The binder, a nanobody, covered a surface formed mostly by loops on a carboxypeptidase regulatory-like domain-containing protein from Actinomycetes. All structures were predicted, and effects on binding were computed from them rather than measured.

Target sequence: MVLCADGIPEFPSGTLEYIHSGTITGTYDPASTPVFMAVVAYSNEPGTDDWYPAAWDTEHGTAKVLYGAGSALGTLDEGMYDVWVKPVTANEAPLIKSGPIRIT

Starting binder sequence: QVQLQESGGGLVQAGGSLRLSCAASGSTSNIIFMGWYRQAPGKQREFVAISAGGNTYYAGSVKGRFTISRDNAKNTVYLQMNSLEPEDTAVYYCNVVLDEEHYWGQGTQVTVSA

The predicted pose of the binder on its target:
């Protein structure tokens, strides 16, 4: 992942690496709280088939999902995308817009 | 509005299997997240398994023993529970997340005897 001058993370389309969310605030037990991520075209909202199981990155307080050939998310065409995160607890399932990324 | 109806609970000996079902009715056209939680006496409700689209996620304590599946045509989610242990004894709740709201079934009792 490379940050460009405008602060938007960039990922080469052929890369194999984790896309990280922004910092997720609140108290979540990673062992008992499923988290999902969606990567959708810029300004779109996630639909039914856009959600993928993600992992917690507890060191950085973020969620992460693997991008690239062979991953569940796969590869994406060049362009701008929005990253969405949904931690799901027994009482809450917030829909969090984490921010844009660019595939190059 | 979504209404949920669980079935399939009961009494089983340790090592046995049960299959739970949950049918969703009402405004079901955009249900993305369907899953299962459970609550043992004196404990808080805990996550068991969840399905989102074609993807699944399991609590560590049930991974490899339980399998969640769904039939989108019937708006029904299933939980196949194998290799049951007494620690799995709980009321199992079907759950749907629509937008940011949780909808719950009435629960079905699962009891695993030693």
């Amino acid at each position: 992942m490379v940050l460009c001058a405008d602060g938007i993370p960039e990922f080469p389309s052929g890369t194999l690496e984790y896309i990280h969310s922004g910092t997720i605030t609140g108290t979540y037990d990673p062992a008992s709280t499923p988290v999902f991520m969606a990567v959708v075209a810029y300004s779109n909202e996630p639909g039914t088939d856009d959600w993928y199981p993600a992992a917690w990155d507890t060191e950085h307080g973020t969620a992460k999902v693997l991008y690239g050939a062979g991953s569940a998310l796969g590869t994406l065409d060049e362009g701008m995308y929005d990253v969405w995160v949904k931690p799901v607890t027994a009482n809450e399932a917030p829909l969090i817009k984490s921010g844009p990324i660019r595939i190059t | 509005q979504v209404q949920l109806q669980e079935s399939g609970g009961g009494l089983v000996q340790a090592g046995g299997s049960l299959r739970l079902s949950c049918a969703a009715s009402g405004s079901t056209s955009n249900i993305i997240f369907m899953g299962w939680y459970r609550q043992a006496p004196g404990k808080q409700r805990e996550f068991v398994a969840i399905s989102a689209g074609g993807n699944t996620y399991y609590a560590g304590s049930v991974k490899g023993r339980f399998t969640i599946s769904r039939d989108n045509a019937k708006n029904t989610v299933y939980l196949q529970m194998n290799s049951l242990e007494p620690e799995d004894t709980a009321v199992y709740y079907c759950n749907v997340v629509l937008d940011e709201e949780h909808y719950w079934g009435q629960g079905t009792q699962v009891t695993v005897s030693a």

Numbering is sequential along each chain, not by an antibody scheme. The binder's CDR1 and CDR2 loops lay against a hydrophobic patch around target Pro34, Phe36, Trp51 and Pro53, beside the acidic Asp49. CDR3 met target Lys86 and the loop from Thr89 to Leu95.

## Variant 1

Together, p.Asn55Phe, p.Thr56Leu and p.His102Arg appeared to impair predicted binding severely relative to the starting design. Binder Asn55 had hydrogen-bonded to the target backbone at Trp51, and binder His102 at Thr89 and Glu92. Bulkier replacements may have disrupted these bonds, but the variant could not be placed reliably on the target.

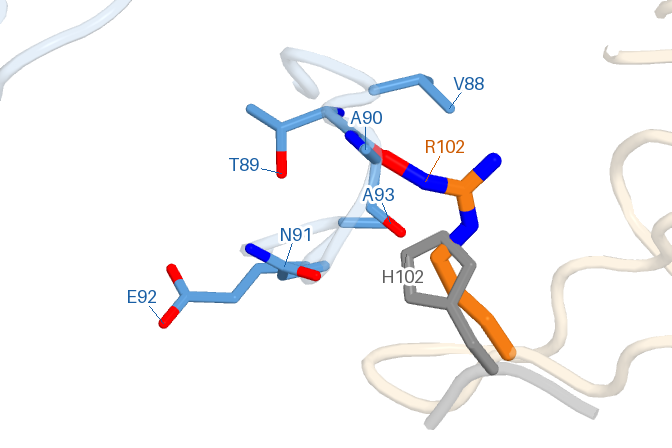
The p.His102Arg site, with the old side chain gray, the new one orange and target residues Val88 to Ala93 blue. Only one of the repeated predictions is pictured each time, with dashes for its possible hydrogen bonds; the discussion ignores those that don't recur across predictions.

## Variant 2

With p.Asn55Trp, p.Glu100Gln and p.His102Phe, the binder's predicted hold was weaker. Phenylalanine cannot reproduce the side-chain hydrogen bonds of binder His102, a plausible cost, although the modelled complex was too uncertain to show new contacts.

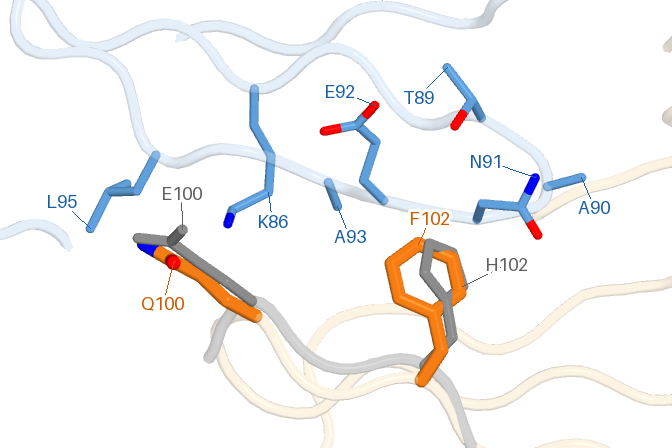
Substitutions p.His102Phe and p.Glu100Gln beside target Lys86, Thr89, Glu92 and Leu95.

## Variant 3

Once p.Ile32Phe, p.Asn55Lys and p.Glu100His were introduced, the binder was predicted to bind more loosely. Binder Ile32 had rested against target Thr48 and Trp51, and binder Glu100 against target Pro94 and Leu95. No dependable structure showed what replaced these contacts.

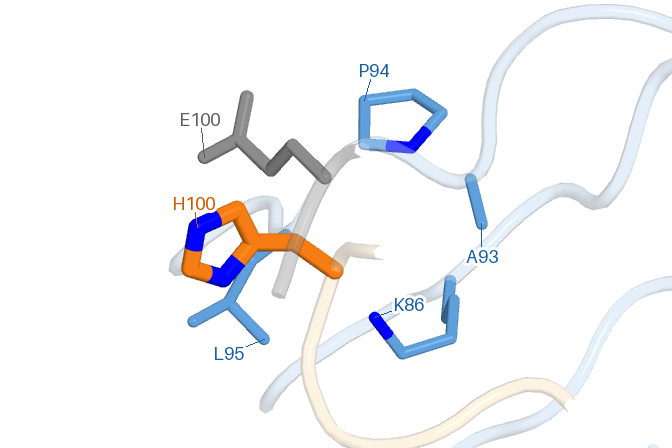
Substitution p.Glu100His near target Lys86, Pro94 and Leu95.

## Variant 4

Alone, p.Phe33His appeared to impair computed binding greatly. Binder Phe33 had nestled among target Phe36, Trp51 and Lys86. A more polar ring probably suited this largely hydrophobic setting poorly, though the variant's placement was unresolved.

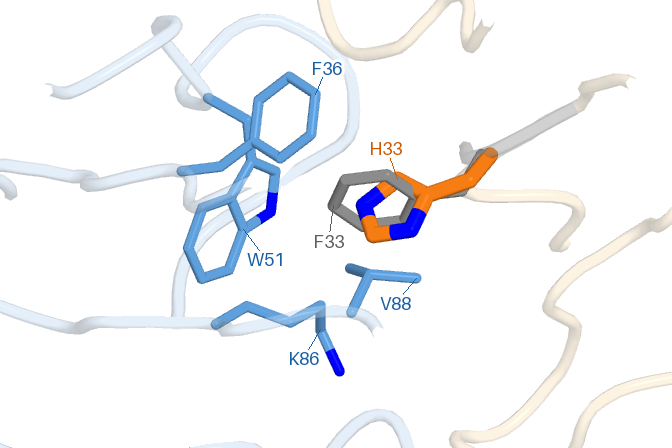
Substitution p.Phe33His laid onto the earlier design's pose, with target Phe36, Trp51, Lys86 and Val88.

## Variant 5

In the p.Tyr57Ser variant, the predicted hold was stronger, making it the best design so far. The binder's tyrosine had lain against target Pro34, Phe36 and Pro53, whereas serine only grazed Pro34 and Phe36. The ring thus seemed dispensable, but the contacts did not explain the gain.

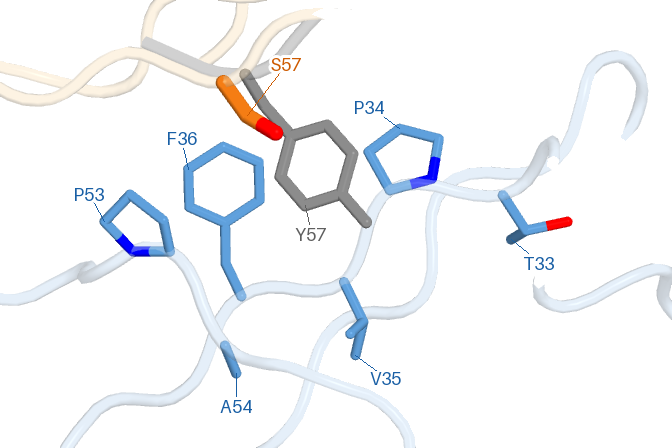
Substitution p.Tyr57Ser beside target Pro34, Phe36 and Pro53.

## Variant 6

With p.Ile32Asn, p.Asp99Val and p.His102Gln added to that design, the binder was expected to bind more loosely. Binder Asn32 only brushed target Thr48 and Trp51, where isoleucine had packed. Binder Gln102 kept the hydrogen bond to target Thr89 but lost that to Glu92, while binder Val99 preserved the backbone bond to target Lys86. The losses apparently outweighed new framework contacts.

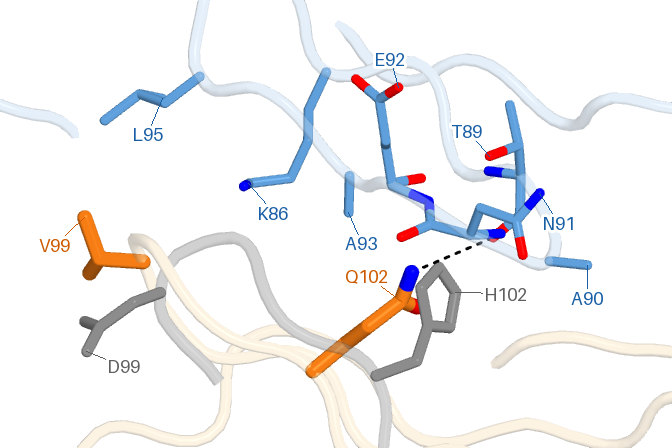
Substitutions p.His102Gln and p.Asp99Val with target Lys86, Thr89 and Glu92.

## Variant 7

The combination of p.Asn55Phe, p.Ser57Phe and p.His102Arg appeared to impair predicted binding sharply. No reliable arrangement emerged. As in variant 1, removing the hydrogen bonds of binder Asn55 and His102 may have contributed.

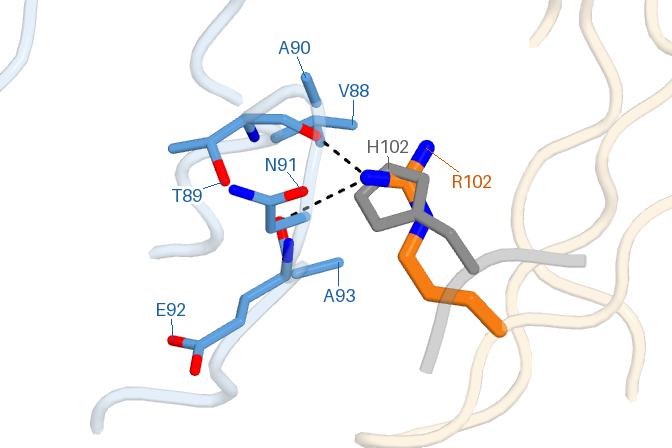
Substitution p.His102Arg against target Val88 to Ala93.

## Variant 8

In the variant carrying p.Gly54Lys, p.Thr56Ala and p.Val97Asn, the modelled hold was much stronger, and all were carried forward. Binder Gly54 had scarcely reached target Asp49, whereas lysine packed against and hydrogen-bonded with target Asp49 and Tyr52. Binder position 97 exchanged packing against target Ala93 for a hydrogen bond to Lys86, although binder Asp99 lost its own bond to that lysine. Binder Ala56 stayed peripheral. The new polar contacts probably helped, but no substitution was tested separately.

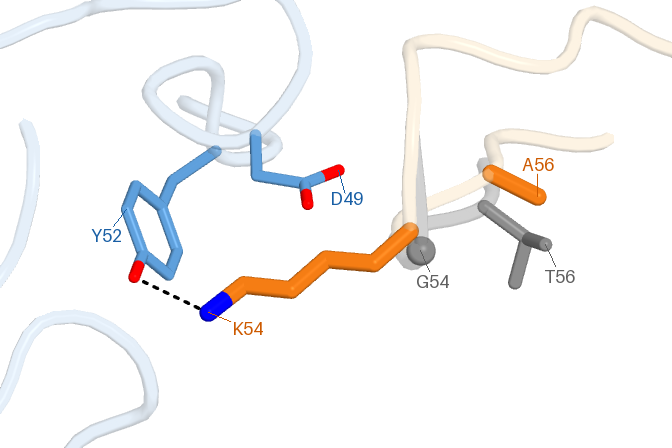
Substitutions p.Gly54Lys and p.Thr56Ala near target Asp49 and Tyr52.

## Variant 9

After p.His102Lys, the binder was predicted to bind about as before, and histidine was retained. Lysine kept the hydrogen bond to the target backbone at Thr89, lost that at Glu92 and packed more broadly along target Ala90 to Ala93. These changes may have offset each other.

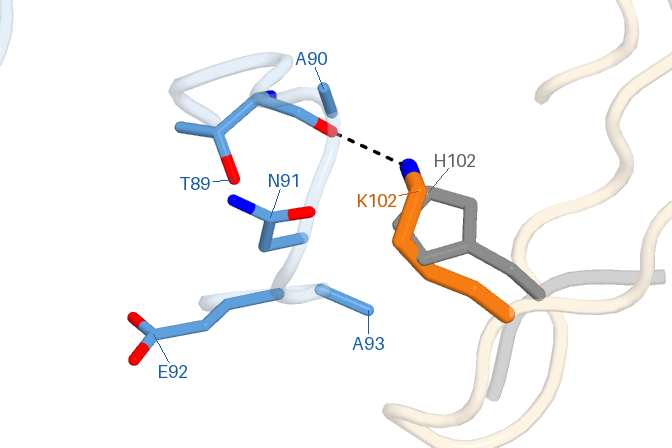
Substitution p.His102Lys alongside target Thr89 to Ala93.

## Variant 10

Jointly, p.Phe33Leu, p.Ala52Pro and p.Asp99Gly appeared to impair modelled binding severely. Binder Leu33 lost phenylalanine's contacts with target Phe36 and Trp51, although binder Pro52 touched both. Binder Ile32 also lost its packing, and Lys54 its backbone bond to target Asp49, suggesting that proline might have displaced the loops.

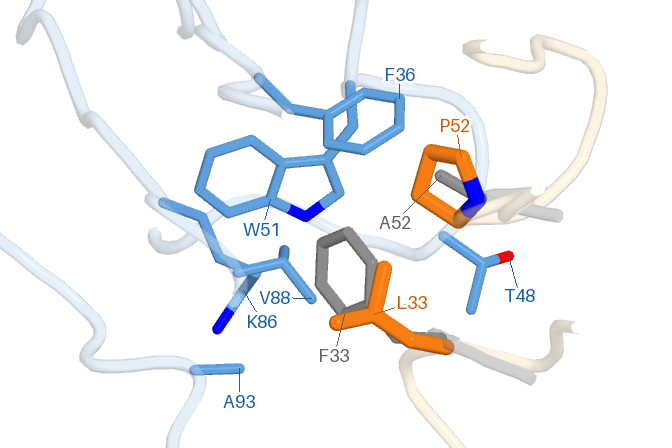
Substitutions p.Phe33Leu and p.Ala52Pro among target Phe36, Trp51, Lys86 and Val88.

## Variant 11

With p.Ile32His, p.Phe33Val and p.Ile50Tyr, the computed hold was far weaker. The original side chains had together covered target Phe36, Thr48, Trp51, Lys86 and Val88. Changing their size and polarity at once may have spoiled that fit, but no trustworthy geometry was obtained.

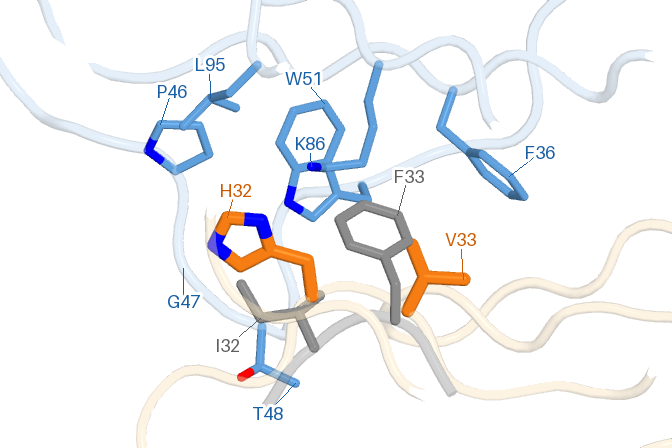
Substitutions p.Ile32His and p.Phe33Val near target Phe36, Thr48, Trp51 and Lys86.

## Variant 12

Once p.Ile32Leu, p.Ile50Val and p.Lys54Phe were made, the binder was predicted to bind much more loosely. Binder Leu32 lost contact with target Trp51, and binder Val50 traded target Val88 for Pro34. Binder Phe54 lacked lysine's hydrogen bonds and hardly met target Asp49, plausibly because a nonpolar ring offers little to an acidic site.

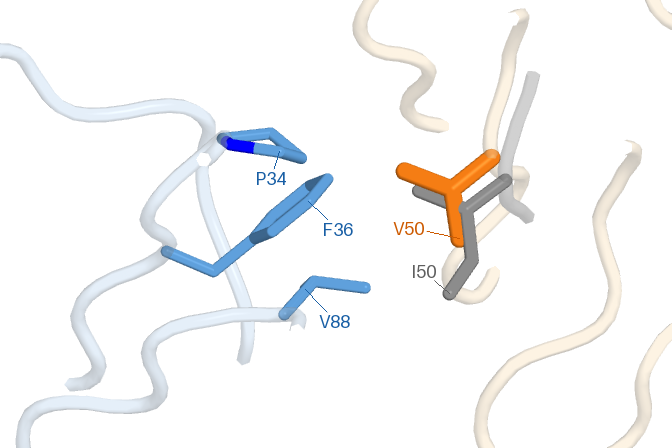
Substitution p.Ile50Val with target Pro34, Phe36 and Val88.

## Variant 13

By itself, p.Gly53Pro appeared to impair predicted binding greatly. Proline packed against target Thr48, which glycine had only skimmed, but binder Ile32 lost target Thr48 and Trp51, and binder Lys54 lost its backbone bond to target Asp49. The resemblance to variant 10 suggested that this part of CDR2 tolerated proline's constrained backbone poorly.

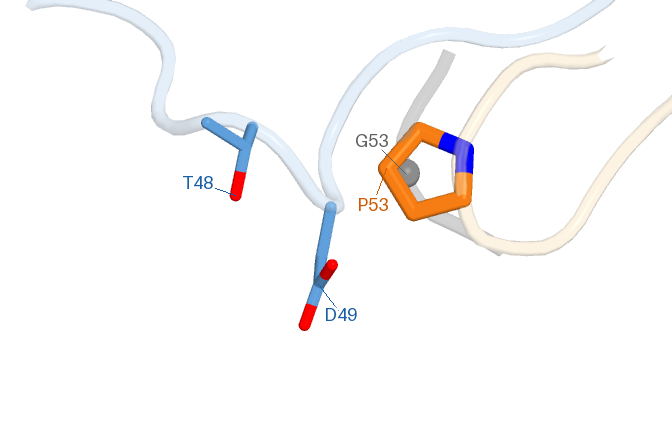
Substitution p.Gly53Pro beside target Thr48 and Asp49.

## Variant 14

In the variant combining p.Phe33Leu, p.Gly53Arg and p.Asn55Gly, the predicted hold was stronger, and it became the best design so far. Binder Arg53 lay against target Thr48 and formed a salt bridge with Asp49. Binder Leu33 kept only target Phe36, binder Gly55 gave up the hydrogen bond to target Trp51, and binder Lys54 lost that to target Tyr52. Charge pairing may have outweighed these losses. Leucine at position 33, also present in variant 10, was evidently tolerable here.

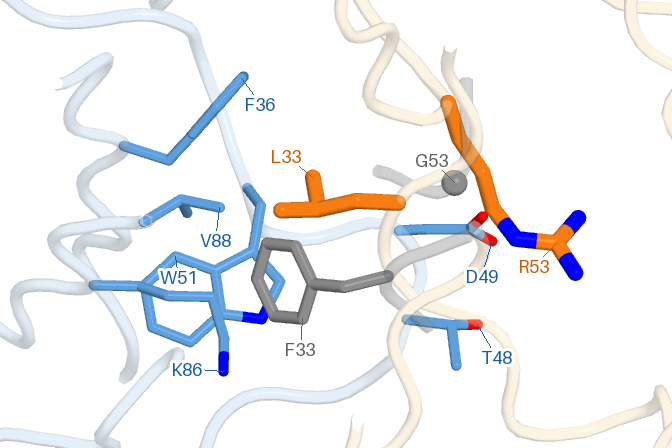
Substitutions p.Phe33Leu and p.Gly53Arg with target Phe36, Thr48, Asp49 and Trp51.

## Variant 15

After p.Gly55Ile, p.Asp99Trp and p.Glu100Trp, the binder was expected to bind far more loosely. Binder Ile55 gained packing against target Tyr52 and Pro53, and both tryptophans touched target Leu95. However, the hydrogen bond from binder Glu100 to that leucine's backbone disappeared, as did packing of binder Lys54 against target Asp49. The added bulk may have unsettled the surrounding fit.

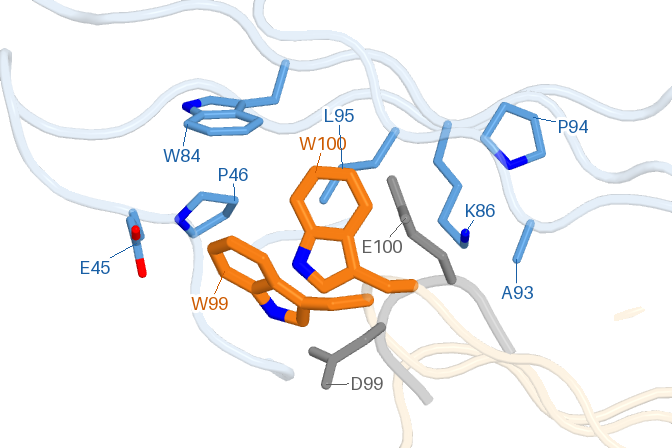
Substitutions p.Asp99Trp and p.Glu100Trp near target Lys86, Pro94 and Leu95.

## Variant 16

Together, p.Ile32Ser, p.Gly55Val and p.Glu100Met appeared to impair computed binding severely. Serine probably could not match the packing of binder Ile32 against target Trp51 and Lys86, nor methionine the polar character of binder Glu100, though the complex was too uncertain to confirm either.

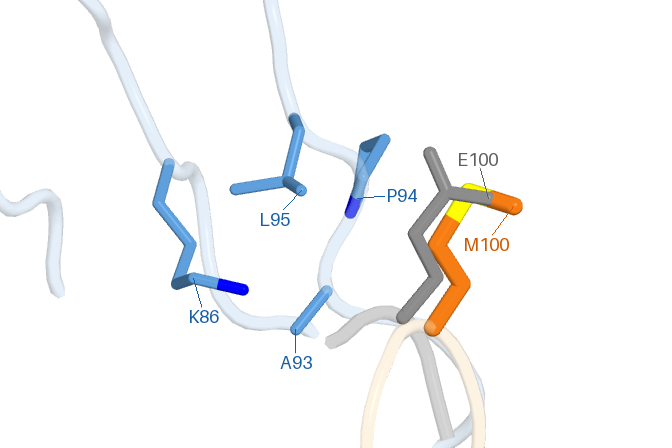
Substitution p.Glu100Met beside target Lys86 and Ala93 to Leu95.

## Variant 17

In the p.Ile32Glu variant, the modelled hold was weaker. Glutamate kept contact with target Trp51, reached Thr48 and formed a salt bridge with Lys86, so the contacts alone did not explain the decline. Stripping water from a charged group at this site may have cost more than the bridge returned.

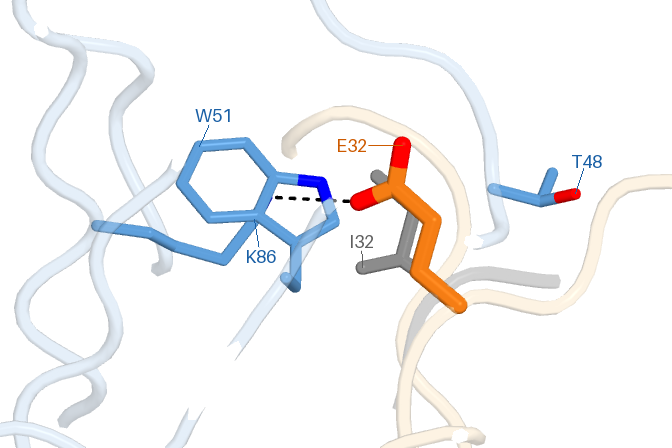
Substitution p.Ile32Glu among target Thr48, Trp51 and Lys86.

## Variant 18

Once p.Asn30Gly, p.Leu98Ile and p.Asp99Gly were introduced, the binder was predicted to bind more tightly, and all were kept. Local contacts were unchanged: binder Gly30 grazed target Thr48, binder Ile98 made no lasting contact, and binder Gly99 retained the backbone bond to target Lys86 that aspartate had by then regained. The benefit may have been indirect, since binder Lys54 recovered its hydrogen bond to target Tyr52 and binder Asn97 packed against target Lys86.

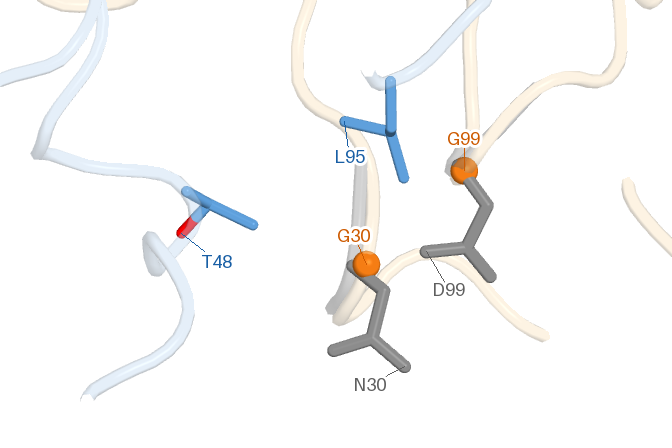
Substitutions p.Asp99Gly and p.Asn30Gly with target Thr48 and Leu95.

## The resulting design

Variant 18 was the best overall, with much stronger predicted binding than the starting design. It accumulated the substitutions of variants 5, 8, 14 and 18.

Final binder sequence: QVQLQESGGGLVQAGGSLRLSCAASGSTSGIILMGWYRQAPGKQREFVAISARKGASYAGSVKGRFTISRDNAKNTVYLQMNSLEPEDTAVYYCNVNIGEEHYWGQGTQVTVSA

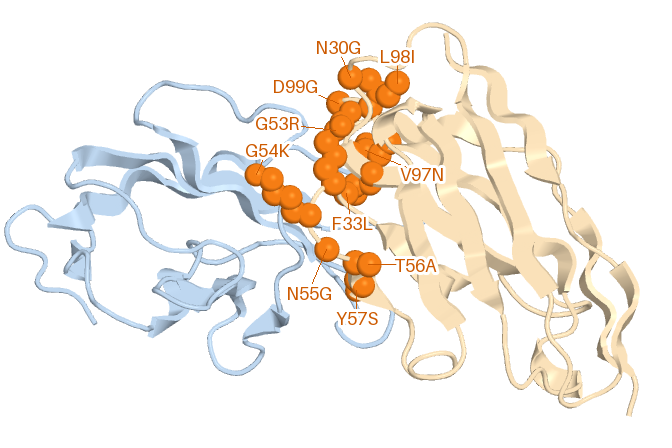
The whole final complex, with the target pale blue, the binder pale orange and side chains that differ from the start as orange spheres.

The predictions favored hydrophobic cover over target Phe36 and Trp51, supplied by binder Ile32, Leu33, Ile50 and Ala52, with framework Phe47 against target Pro34. Beside it, they favored long basic side chains at binder positions 53 and 54, facing target Thr48, Asp49 and Tyr52, although both arrived with other substitutions. In CDR3, the preferred design offered hydrogen bonds from Asn97 and the Gly99 backbone to target Lys86, and from binder Glu100 and His102 to the target loop's backbone, with lysine about equally acceptable at 102. Small residues sufficed at binder positions 55 to 57.

The predictions disfavored glutamate at binder position 32, histidine at 33 and proline at 53, each tested alone. Less directly, they argued against other replacements of binder Ile32, proline at 52, bulky residues at 55 and tryptophans at 99 and 100.